# Reading a nanobody interface on an HPr family protein

The surface covered by the binder is made of two short helical stretches and the loops beside them, where exposed hydrophobic side chains mingle with polar groups and accessible backbone. It belongs to an HPr family phosphocarrier protein from Oscillospiraceae, and the binder is a nanobody (VHH) of 121 residues. Every structure here is computed, and every effect on binding is a prediction rather than a measurement.

Target sequence: MTHVKVFFKSANDIKLFIHKLSGYDAAATIGDPENRVNAKSIIGIFSQDLSKPLTLNIDCDHCPEVLDDISEFIVKEDDR

Starting nanobody: QVQLQESGGGLVQAGGSLRLSCAASRSISSFSGMNWYRQPPGMQRELVATIFILGSTNYADSVKGRFTISRDRARNTVYLQMNSLKPEDTGVYYCNAEEVSFTTLDSPDYWGQGTQVTVSS

The two are predicted to dock like this:
Amino acid sequence: MTHVKVFFKSANDIKLFIHKLSGYDAAATIGDPENRVNAKSIIGIFSQDLSKPLTLNIDCDHCPEVLDDISEFIVKEDDR
Amino acid sequence: QVQLQESGGGLVQAGGSLRLSCAASRSISSFSGMNWYRQPPGMQRELVATIFILGSTNYADSVKGRFTISRDRARNTVYLQMNSLKPEDTGVYYCNAEEVSFTTLDSPDYWGQGTQVTVSS
Repeated sequence: MTHVKVFFKSANDIKLFIHKLSGYDAAATIGDPENRVNAKSIIGIFSQDLSKPLTLNIDCDHCPEVLDDISEFIVKEDDR
Repeated sequence: QVQLQESGGGLVQAGGSLRLSCAASRSISSFSGMNWYRQPPGMQRELVATIFILGSTNYADSVKGRFTISRDRARNTVYLQMNSLKPEDTGVYYCNAEEVSFTTLDSPDYWGQGTQVTVSS
């Protein structure tokens, strides 16, 4: 299971993210533990609090191609 | 087709405020997002603020805390309240609407003609 934080600036980001993610068989969920939804569901993602980074969970142990493909949406933890 | 008409731009002194409006010819509840972009003189257009279909908002770091995007569904209008304006906020401000698509990927988006904002020092 792979966990990253993602952030969407606009609705176009979400559309592109889903397009890229849907090209892979791995299941994925997005959101806080109490409100996780299918990360490949456009309605599901729009139901989230999009003003902040969201936790993405991908059902893969080694998926560098997936992470590279969605890298523009991945935020790095700001621990300065 | 969807038409977007911006208004409210103008000349304002640094520290001042402006409120931009973007009137849509169709219900704004049908868009997946509505955005404000700006193009500073001689620079590329940049995203300033976003309001998503269910009400979440995002802002560029350079405007966070100073600008507020909002909407009035009854008037089919999206607003950008710009406070504490700086000369670097000068540019043409564009309204943009992103259409919901159940096929997800090739939705058209729509652009207004832009409104000039000039912030003098």

Numbering runs sequentially along each chain, with no antibody scheme. Of the nanobody's three binding loops, CDR1 initially touches target Phe46, CDR2 spans target Phe7 to Leu50 where the fold brings them together, and CDR3 meets the helix carrying target Ala11, Asn12 and Lys15.

Replacements are always in the nanobody. Each trial is built on and compared with the baseline, the best design so far.

## CDR1 and CDR2 around target Phe46

### Trial 1

Q: Is the variant with Phe52Ser and Ile53Met a weaker or stronger predicted partner for the target?

A: Much weaker, it appears. In the baseline, the CDR2 ring of Phe52 lies against target Ser10, Ala11, Ile14, Phe46 and Leu50, while Ile53 also touches target Phe46. The variant has no reliable pose. A small, polar serine probably leaves this largely hydrophobic patch uncovered, though methionine may share the blame.

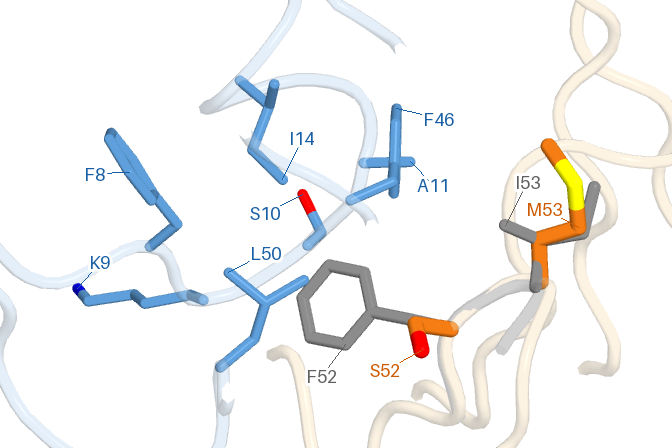
Phe52Ser and Ile53Met are laid onto the earlier pose near target Ile14, Phe46 and Leu50, with old side chains gray, new ones orange and target residues blue. In every panel, a dashed line is a polar contact in that particular model; a bond that most other predictions lack is treated as absent in the text.

### Trial 2

Q: Which direction does predicted affinity move with Phe52Ile?

A: Sharply downward. Again the complex cannot be placed with confidence, and this time position 52 alone is responsible. Isoleucine is hydrophobic too, so the patch seems to need the reach and flat shape of the ring.

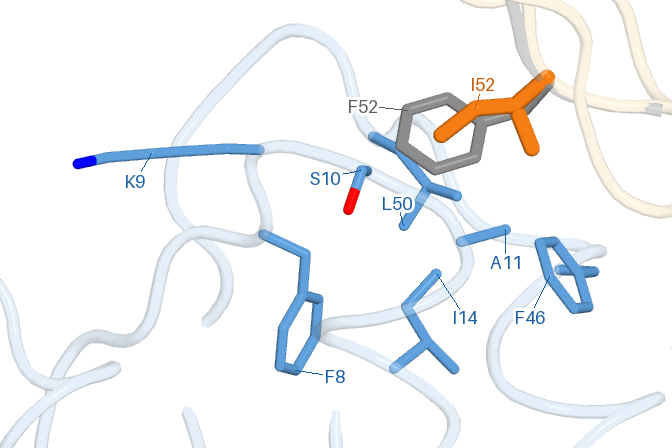
Phe52Ile is shown with target Ala11, Ile14, Phe46 and Leu50.

### Trial 3

Q: True or false: compared with the baseline, Ser32Ala with Glu98Gln changes predicted binding very little.

A: True, and the baseline stays. In CDR1, Ala32 rests on target Phe46 as serine does. In CDR3, Glu98 hydrogen-bonds to target Asn12 and to the backbone of target Ala11 and Asn12, whereas Gln98 only leans on Ala11. Those bonds may be worth little overall, or alanine may offset their loss.

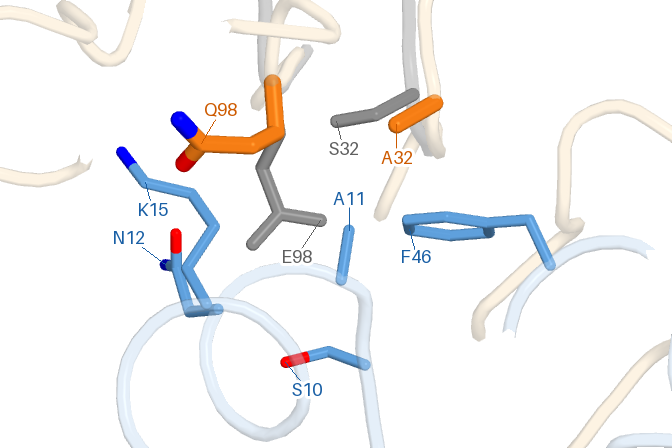
Glu98Gln and Ser32Ala are shown with target Ala11, Asn12 and Phe46.

### Trial 4

Q: Does Phe52Tyr make a weaker or stronger partner in the model?

A: A far weaker one. Tyrosine keeps the ring and adds only a hydroxyl, yet no dependable pose emerges. The site near target Ile14 and Leu50 plausibly lacks room or a hydrogen-bond partner for that group. Together with the isoleucine result, this suggests a close fit to phenylalanine itself.

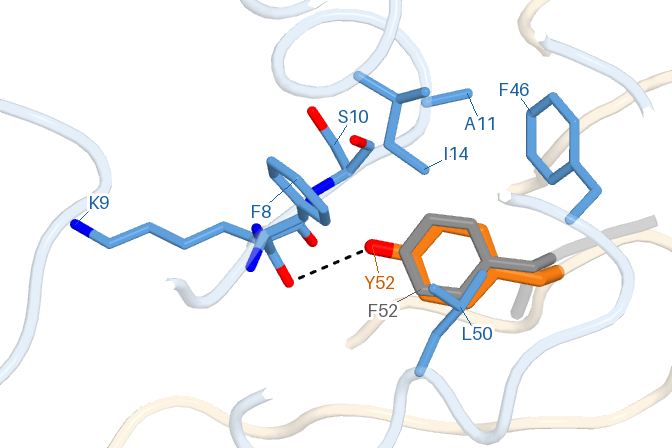
Phe52Tyr is shown with target Ala11, Ile14, Phe46 and Leu50.

### Trial 5

Q: Which way does computed affinity move with Ser32Arg?

A: Steeply downward. Serine and alanine both sit against target Phe46, but arginine leaves the pose uncertain. Its long, charged side chain is probably too much for a spot that accommodates small residues.

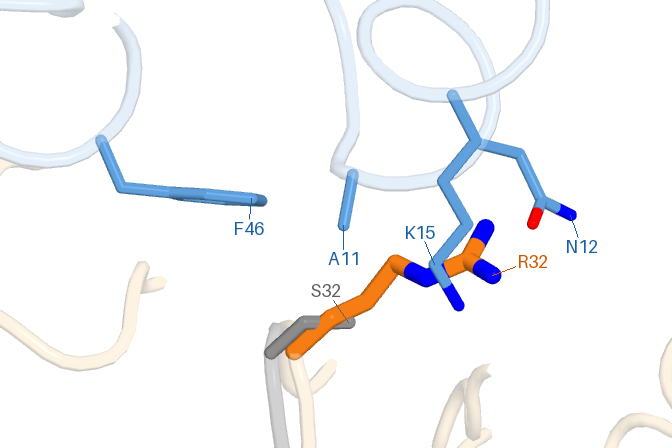
Ser32Arg is laid onto the earlier pose beside target Ala11, Asn12, Lys15 and Phe46.

### Trial 6

Q: True or false: Leu54Asn changes predicted binding very little.

A: False; it improves greatly, and this variant becomes the baseline. Leu54 in CDR2 simply rests against target Ser47. Asn54 instead hydrogen-bonds to the backbone of target Phe46 and Gln48 and also packs against Phe46. Backbone groups near the end of a helix often lack partners, and a short amide can supply what leucine cannot, which likely explains the gain.

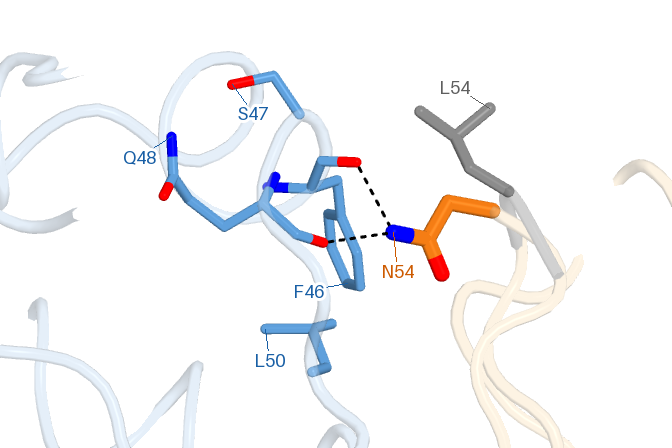
Leu54Asn is shown with target Phe46, Ser47, Gln48 and Leu50.

## The CDR3 flank and the target's loops

### Trial 7

Q: Is the variant with Gly33Met and Phe102Asp a weaker or stronger predicted partner?

A: Much weaker, it appears, with no trustworthy pose. In the baseline, Gly33 of CDR1 grazes target Ala11, and Phe102 of CDR3 lies on target Lys15 and Ile42. Methionine may crowd the first site, while aspartate puts a charge where a ring covers a hydrophobic side chain. Either could account for the loss.

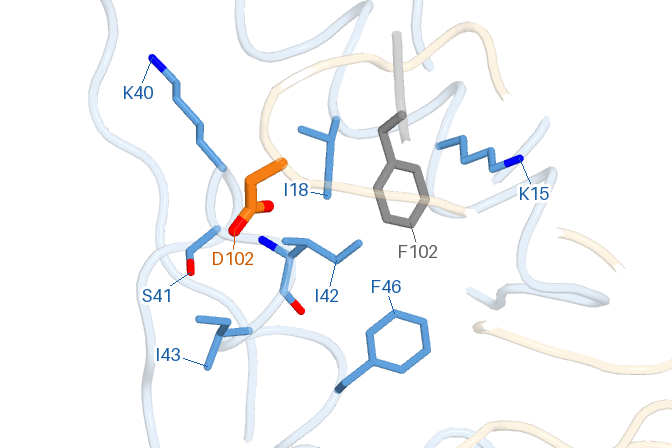
Phe102Asp is laid onto the earlier pose near target Lys15, Ile42, Ile43 and Phe46.

### Trial 8

Q: Which direction does predicted affinity take with Thr50Ser and Ser56Ala?

A: Far downward. In the baseline's CDR2, Thr50 hydrogen-bonds to the backbone of target Lys9 and touches target Ser10, while Ser56 contacts target Leu50 and bonds to its backbone. Removing a methyl from one and a hydroxyl from the other leaves no convincing pose. These small residues may hold CDR2 against both target loops, but their contributions cannot be separated here.

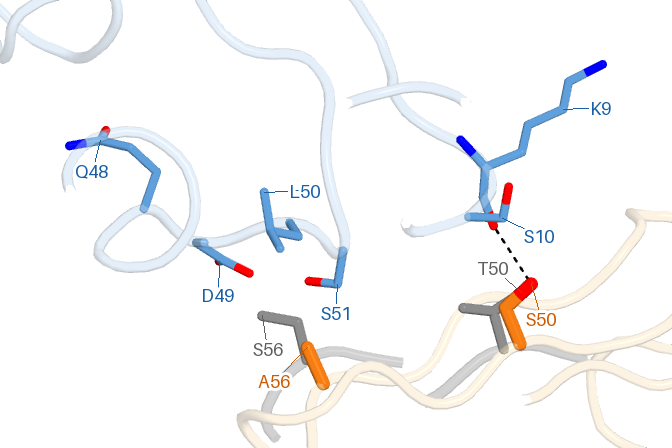
Ser56Ala and Thr50Ser are shown with target Lys9, Ser10 and Leu50.

### Trial 9

Q: True or false: Ser32Ala with Thr103Asp leaves modelled binding nearly unchanged.

A: True, so neither is carried forward. Ala32 preserves the contact with target Phe46, and CDR3 position 103 has no lasting contact as either threonine or aspartate. The nanobody's Asp109 gains a hydrogen bond to target Asn12, without evident benefit.

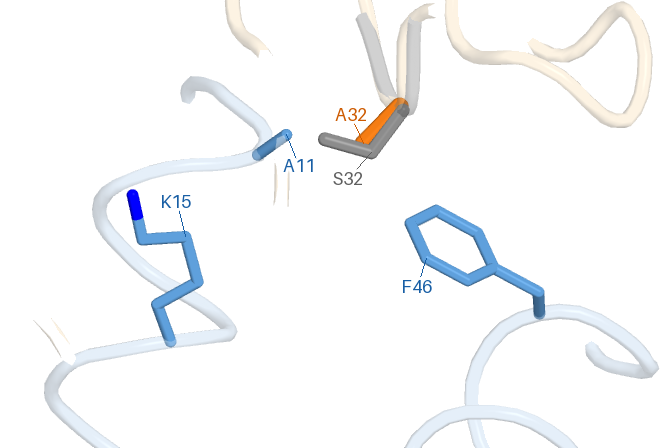
Ser32Ala is shown with target Ala11, Lys15 and Phe46.

### Trial 10

Q: Is the variant with Ser32Ala and Pro108Ser a weaker or stronger predicted partner?

A: Stronger, it appears, and both replacements enter the baseline. Ala32 still meets target Phe46, and CDR3 position 108 has no steady contact before or after. Other parts of that loop shift: Phe102 gains target Ile43, and Leu105 leaves target His19 for Ile18 and Ile42.

Removing proline's backbone constraint may let CDR3 settle onto these hydrophobic residues. The earlier Ser32Ala pairs make little difference, which points toward Pro108Ser, but it is not tested alone.

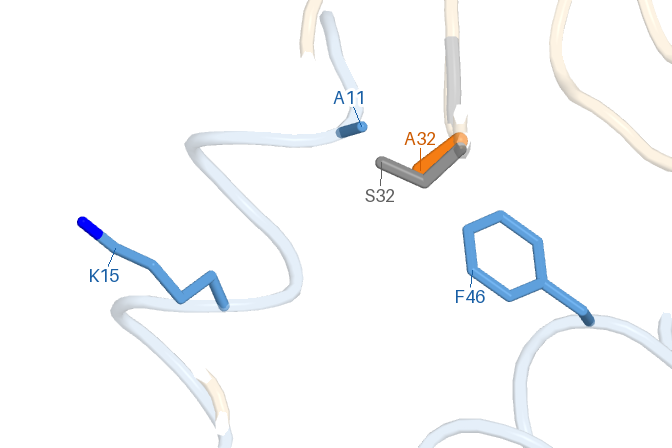
Ser32Ala is shown beside target Ala11, Lys15 and Phe46.

## Across the two target helices and their margins

### Trial 11

Q: Which way does computed affinity move with Gly33Asn and Ile53Gly?

A: Sharply downward, and the pose becomes unreliable. Asparagine adds bulk where Gly33 just reaches target Ala11. Glycine at 53 removes the side chain lying on target Phe46 and may loosen CDR2. Crowding and lost packing are both plausible causes.

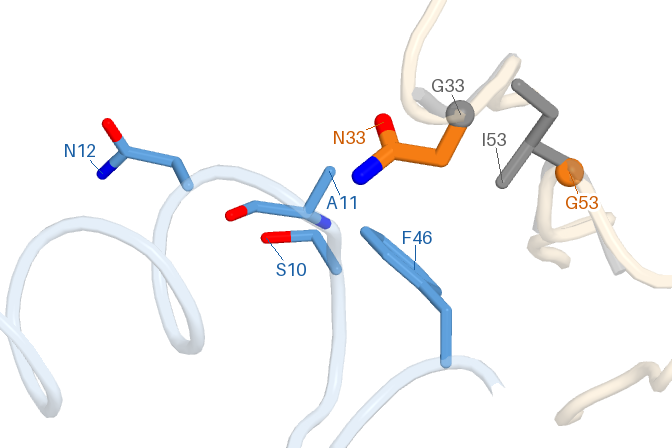
Ile53Gly and Gly33Asn are laid onto the earlier pose near target Ser10, Ala11 and Phe46.

### Trial 12

Q: True or false: Thr57Tyr with Leu105Asp changes predicted binding very little.

A: False; it deteriorates. CDR2 position 57 only brushes target Ser51 with either side chain. Leu105, however, covers target Ile18 and Ile42, while Asp105 keeps no stable contact. A carboxylate is a poor match for isoleucines, making this the likelier cause, though tyrosine cannot be excluded.

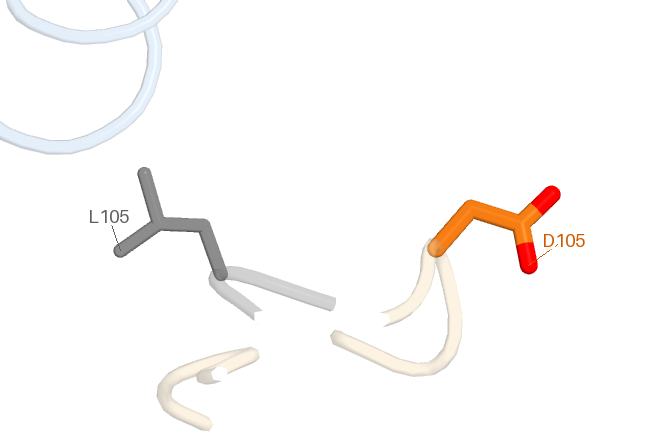
Leu105Asp is shown with the old binder laid onto the new pose and no target residue close enough to draw.

### Trial 13

Q: Do Thr50Leu and Ser107Gly make a weaker or stronger partner in the model?

A: A weaker one. Leu50 in the nanobody cannot make threonine's hydrogen bond to the target Lys9 backbone and only skims target Lys9 and Ser10. In CDR3, Ser107 packs against and hydrogen-bonds to target Lys15, which glycine scarcely reaches. The nanobody's Glu98 and Asp109 gain bonds to target Asn12, but these apparently do not make up for the missing hydroxyls.

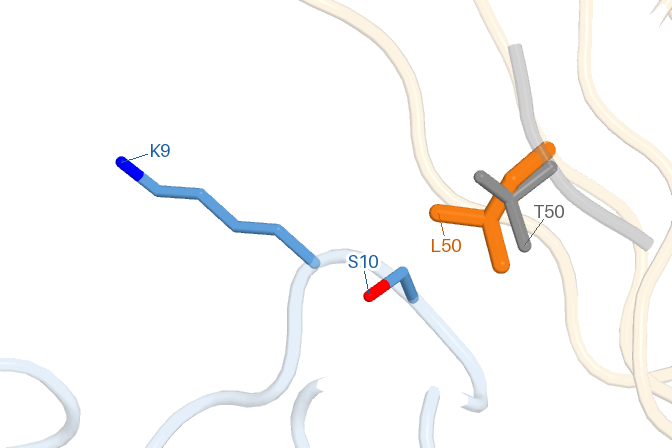
Thr50Leu is shown with target Lys9 and Ser10.

### Trial 14

Q: Which direction does predicted affinity move with Gly33Asn and Ser107Gly?

A: Far downward. Gly107 again gives up the bond to target Lys15. Asn33 makes new contacts, touching target Ser10 and Ala11 and bonding to the Ala11 backbone. Meanwhile, Phe52 loses target Ala11 and Ile14, and Asn54 no longer packs on target Phe46.

Asparagine seems to buy its own contacts by displacing CDR2. Crowding would fit the other variants at position 33 too, although each carries a second replacement.

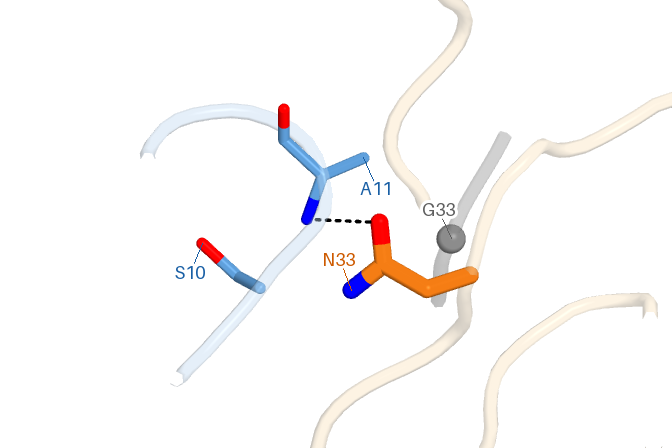
Gly33Asn is shown with target Ser10 and Ala11.

### Trial 15

Q: True or false: Asn58Val with Val100Ile changes predicted binding very little.

A: False; it improves, and the pair joins the baseline. In CDR2, Val58 keeps the contact with target Phe7 but gives up asparagine's bonds to the backbone of target Phe8 and Leu50. In CDR3, Val100 touches target Ile42, whereas Ile100 meets target Ala11. The nanobody's Glu98 and Asp109 also gain bonds to target Asn12.

Better hydrophobic fit may outweigh the lost bonds, but neither replacement can claim the credit. The Asn12 bonds are an insufficient explanation, since they also appear in trial 13.

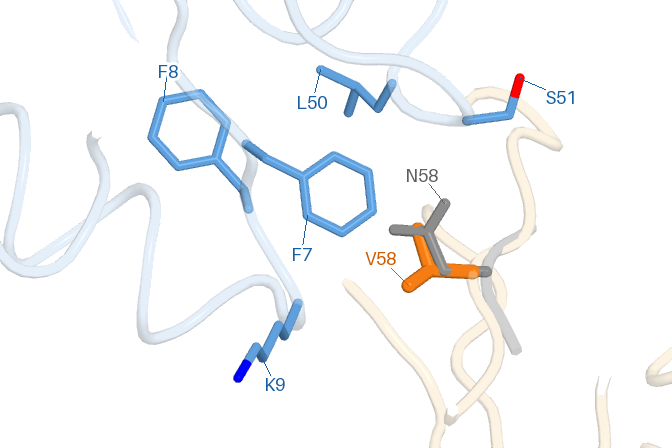
Asn58Val is shown with target Phe7, Phe8 and Leu50.

### Trial 16

Q: Is the variant with Ala32Ile and Ile53Arg a weaker or stronger predicted partner?

A: Much weaker, it appears. Both baseline residues rest on target Phe46, and the variant has no credible pose. Isoleucine may overfill position 32, as arginine seems to, while Arg53 brings length and charge to a hydrophobic contact. Their effects remain entangled.

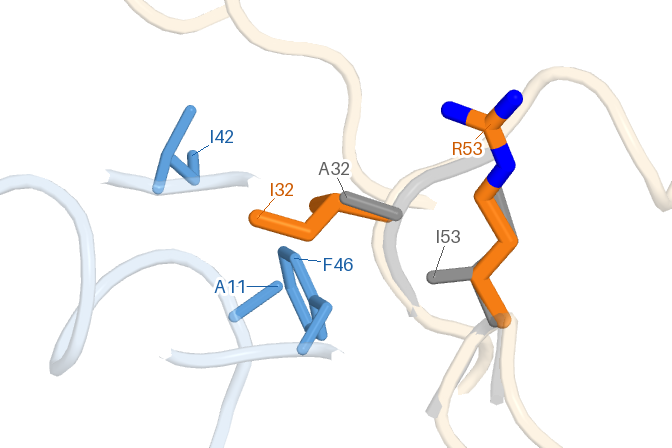
Ala32Ile and Ile53Arg are laid onto the earlier pose near target Ala11, Ile42 and Phe46.

## The whole interface

The best design comes from trial 15 and carries Ser32Ala, Leu54Asn, Asn58Val, Val100Ile and Pro108Ser. Its interface is modelled with confidence, and it is predicted to bind far better than the starting nanobody.

Final nanobody: QVQLQESGGGLVQAGGSLRLSCAASRSISSFAGMNWYRQPPGMQRELVATIFINGSTVYADSVKGRFTISRDRARNTVYLQMNSLKPEDTGVYYCNAEEISFTTLDSSDYWGQGTQVTVSS

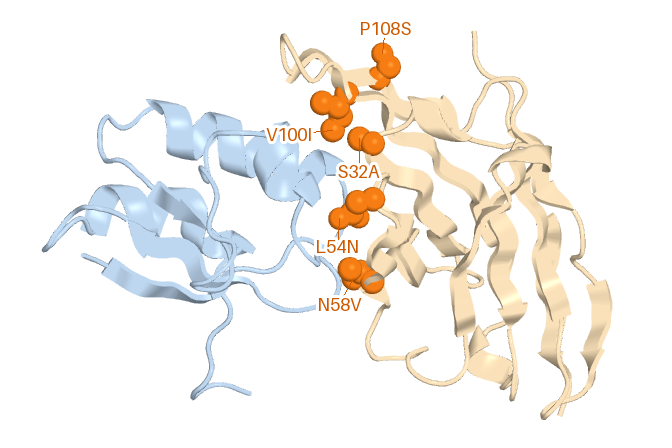
The final complex shows the target in pale blue and the binder in pale orange, with side chains that differ from the start as orange spheres.

## What this target wants from a binder

The predictions favor a closely fitted hydrophobic center. The nanobody's Phe52 covers the patch formed by target Ala11, Ile14, Phe46 and Leu50, and neither isoleucine nor tyrosine substitutes for it. Around it, they favor alanine or serine at 32 and, on evidence from paired replacements, glycine at 33 and isoleucine at 53.

Where the target exposes backbone, short polar side chains are preferred. Asn54, bonding to target Phe46 and Gln48, is the clearest case. Thr50 and Ser56 appear to serve likewise at target Lys9 and Leu50, and Ser107 partners target Lys15.

On the flanks, the predictions favor hydrophobic Phe102 and Leu105 over the surface around target Ile42, possibly helped by serine in place of proline at 108. Val58 against target Phe7 and Ile100 against target Ala11 are favored as a pair.

The models argue against bulk at 32 and 33, charge on the hydrophobic contacts, and new hydrogen bonds that come at the cost of the packing around Phe52.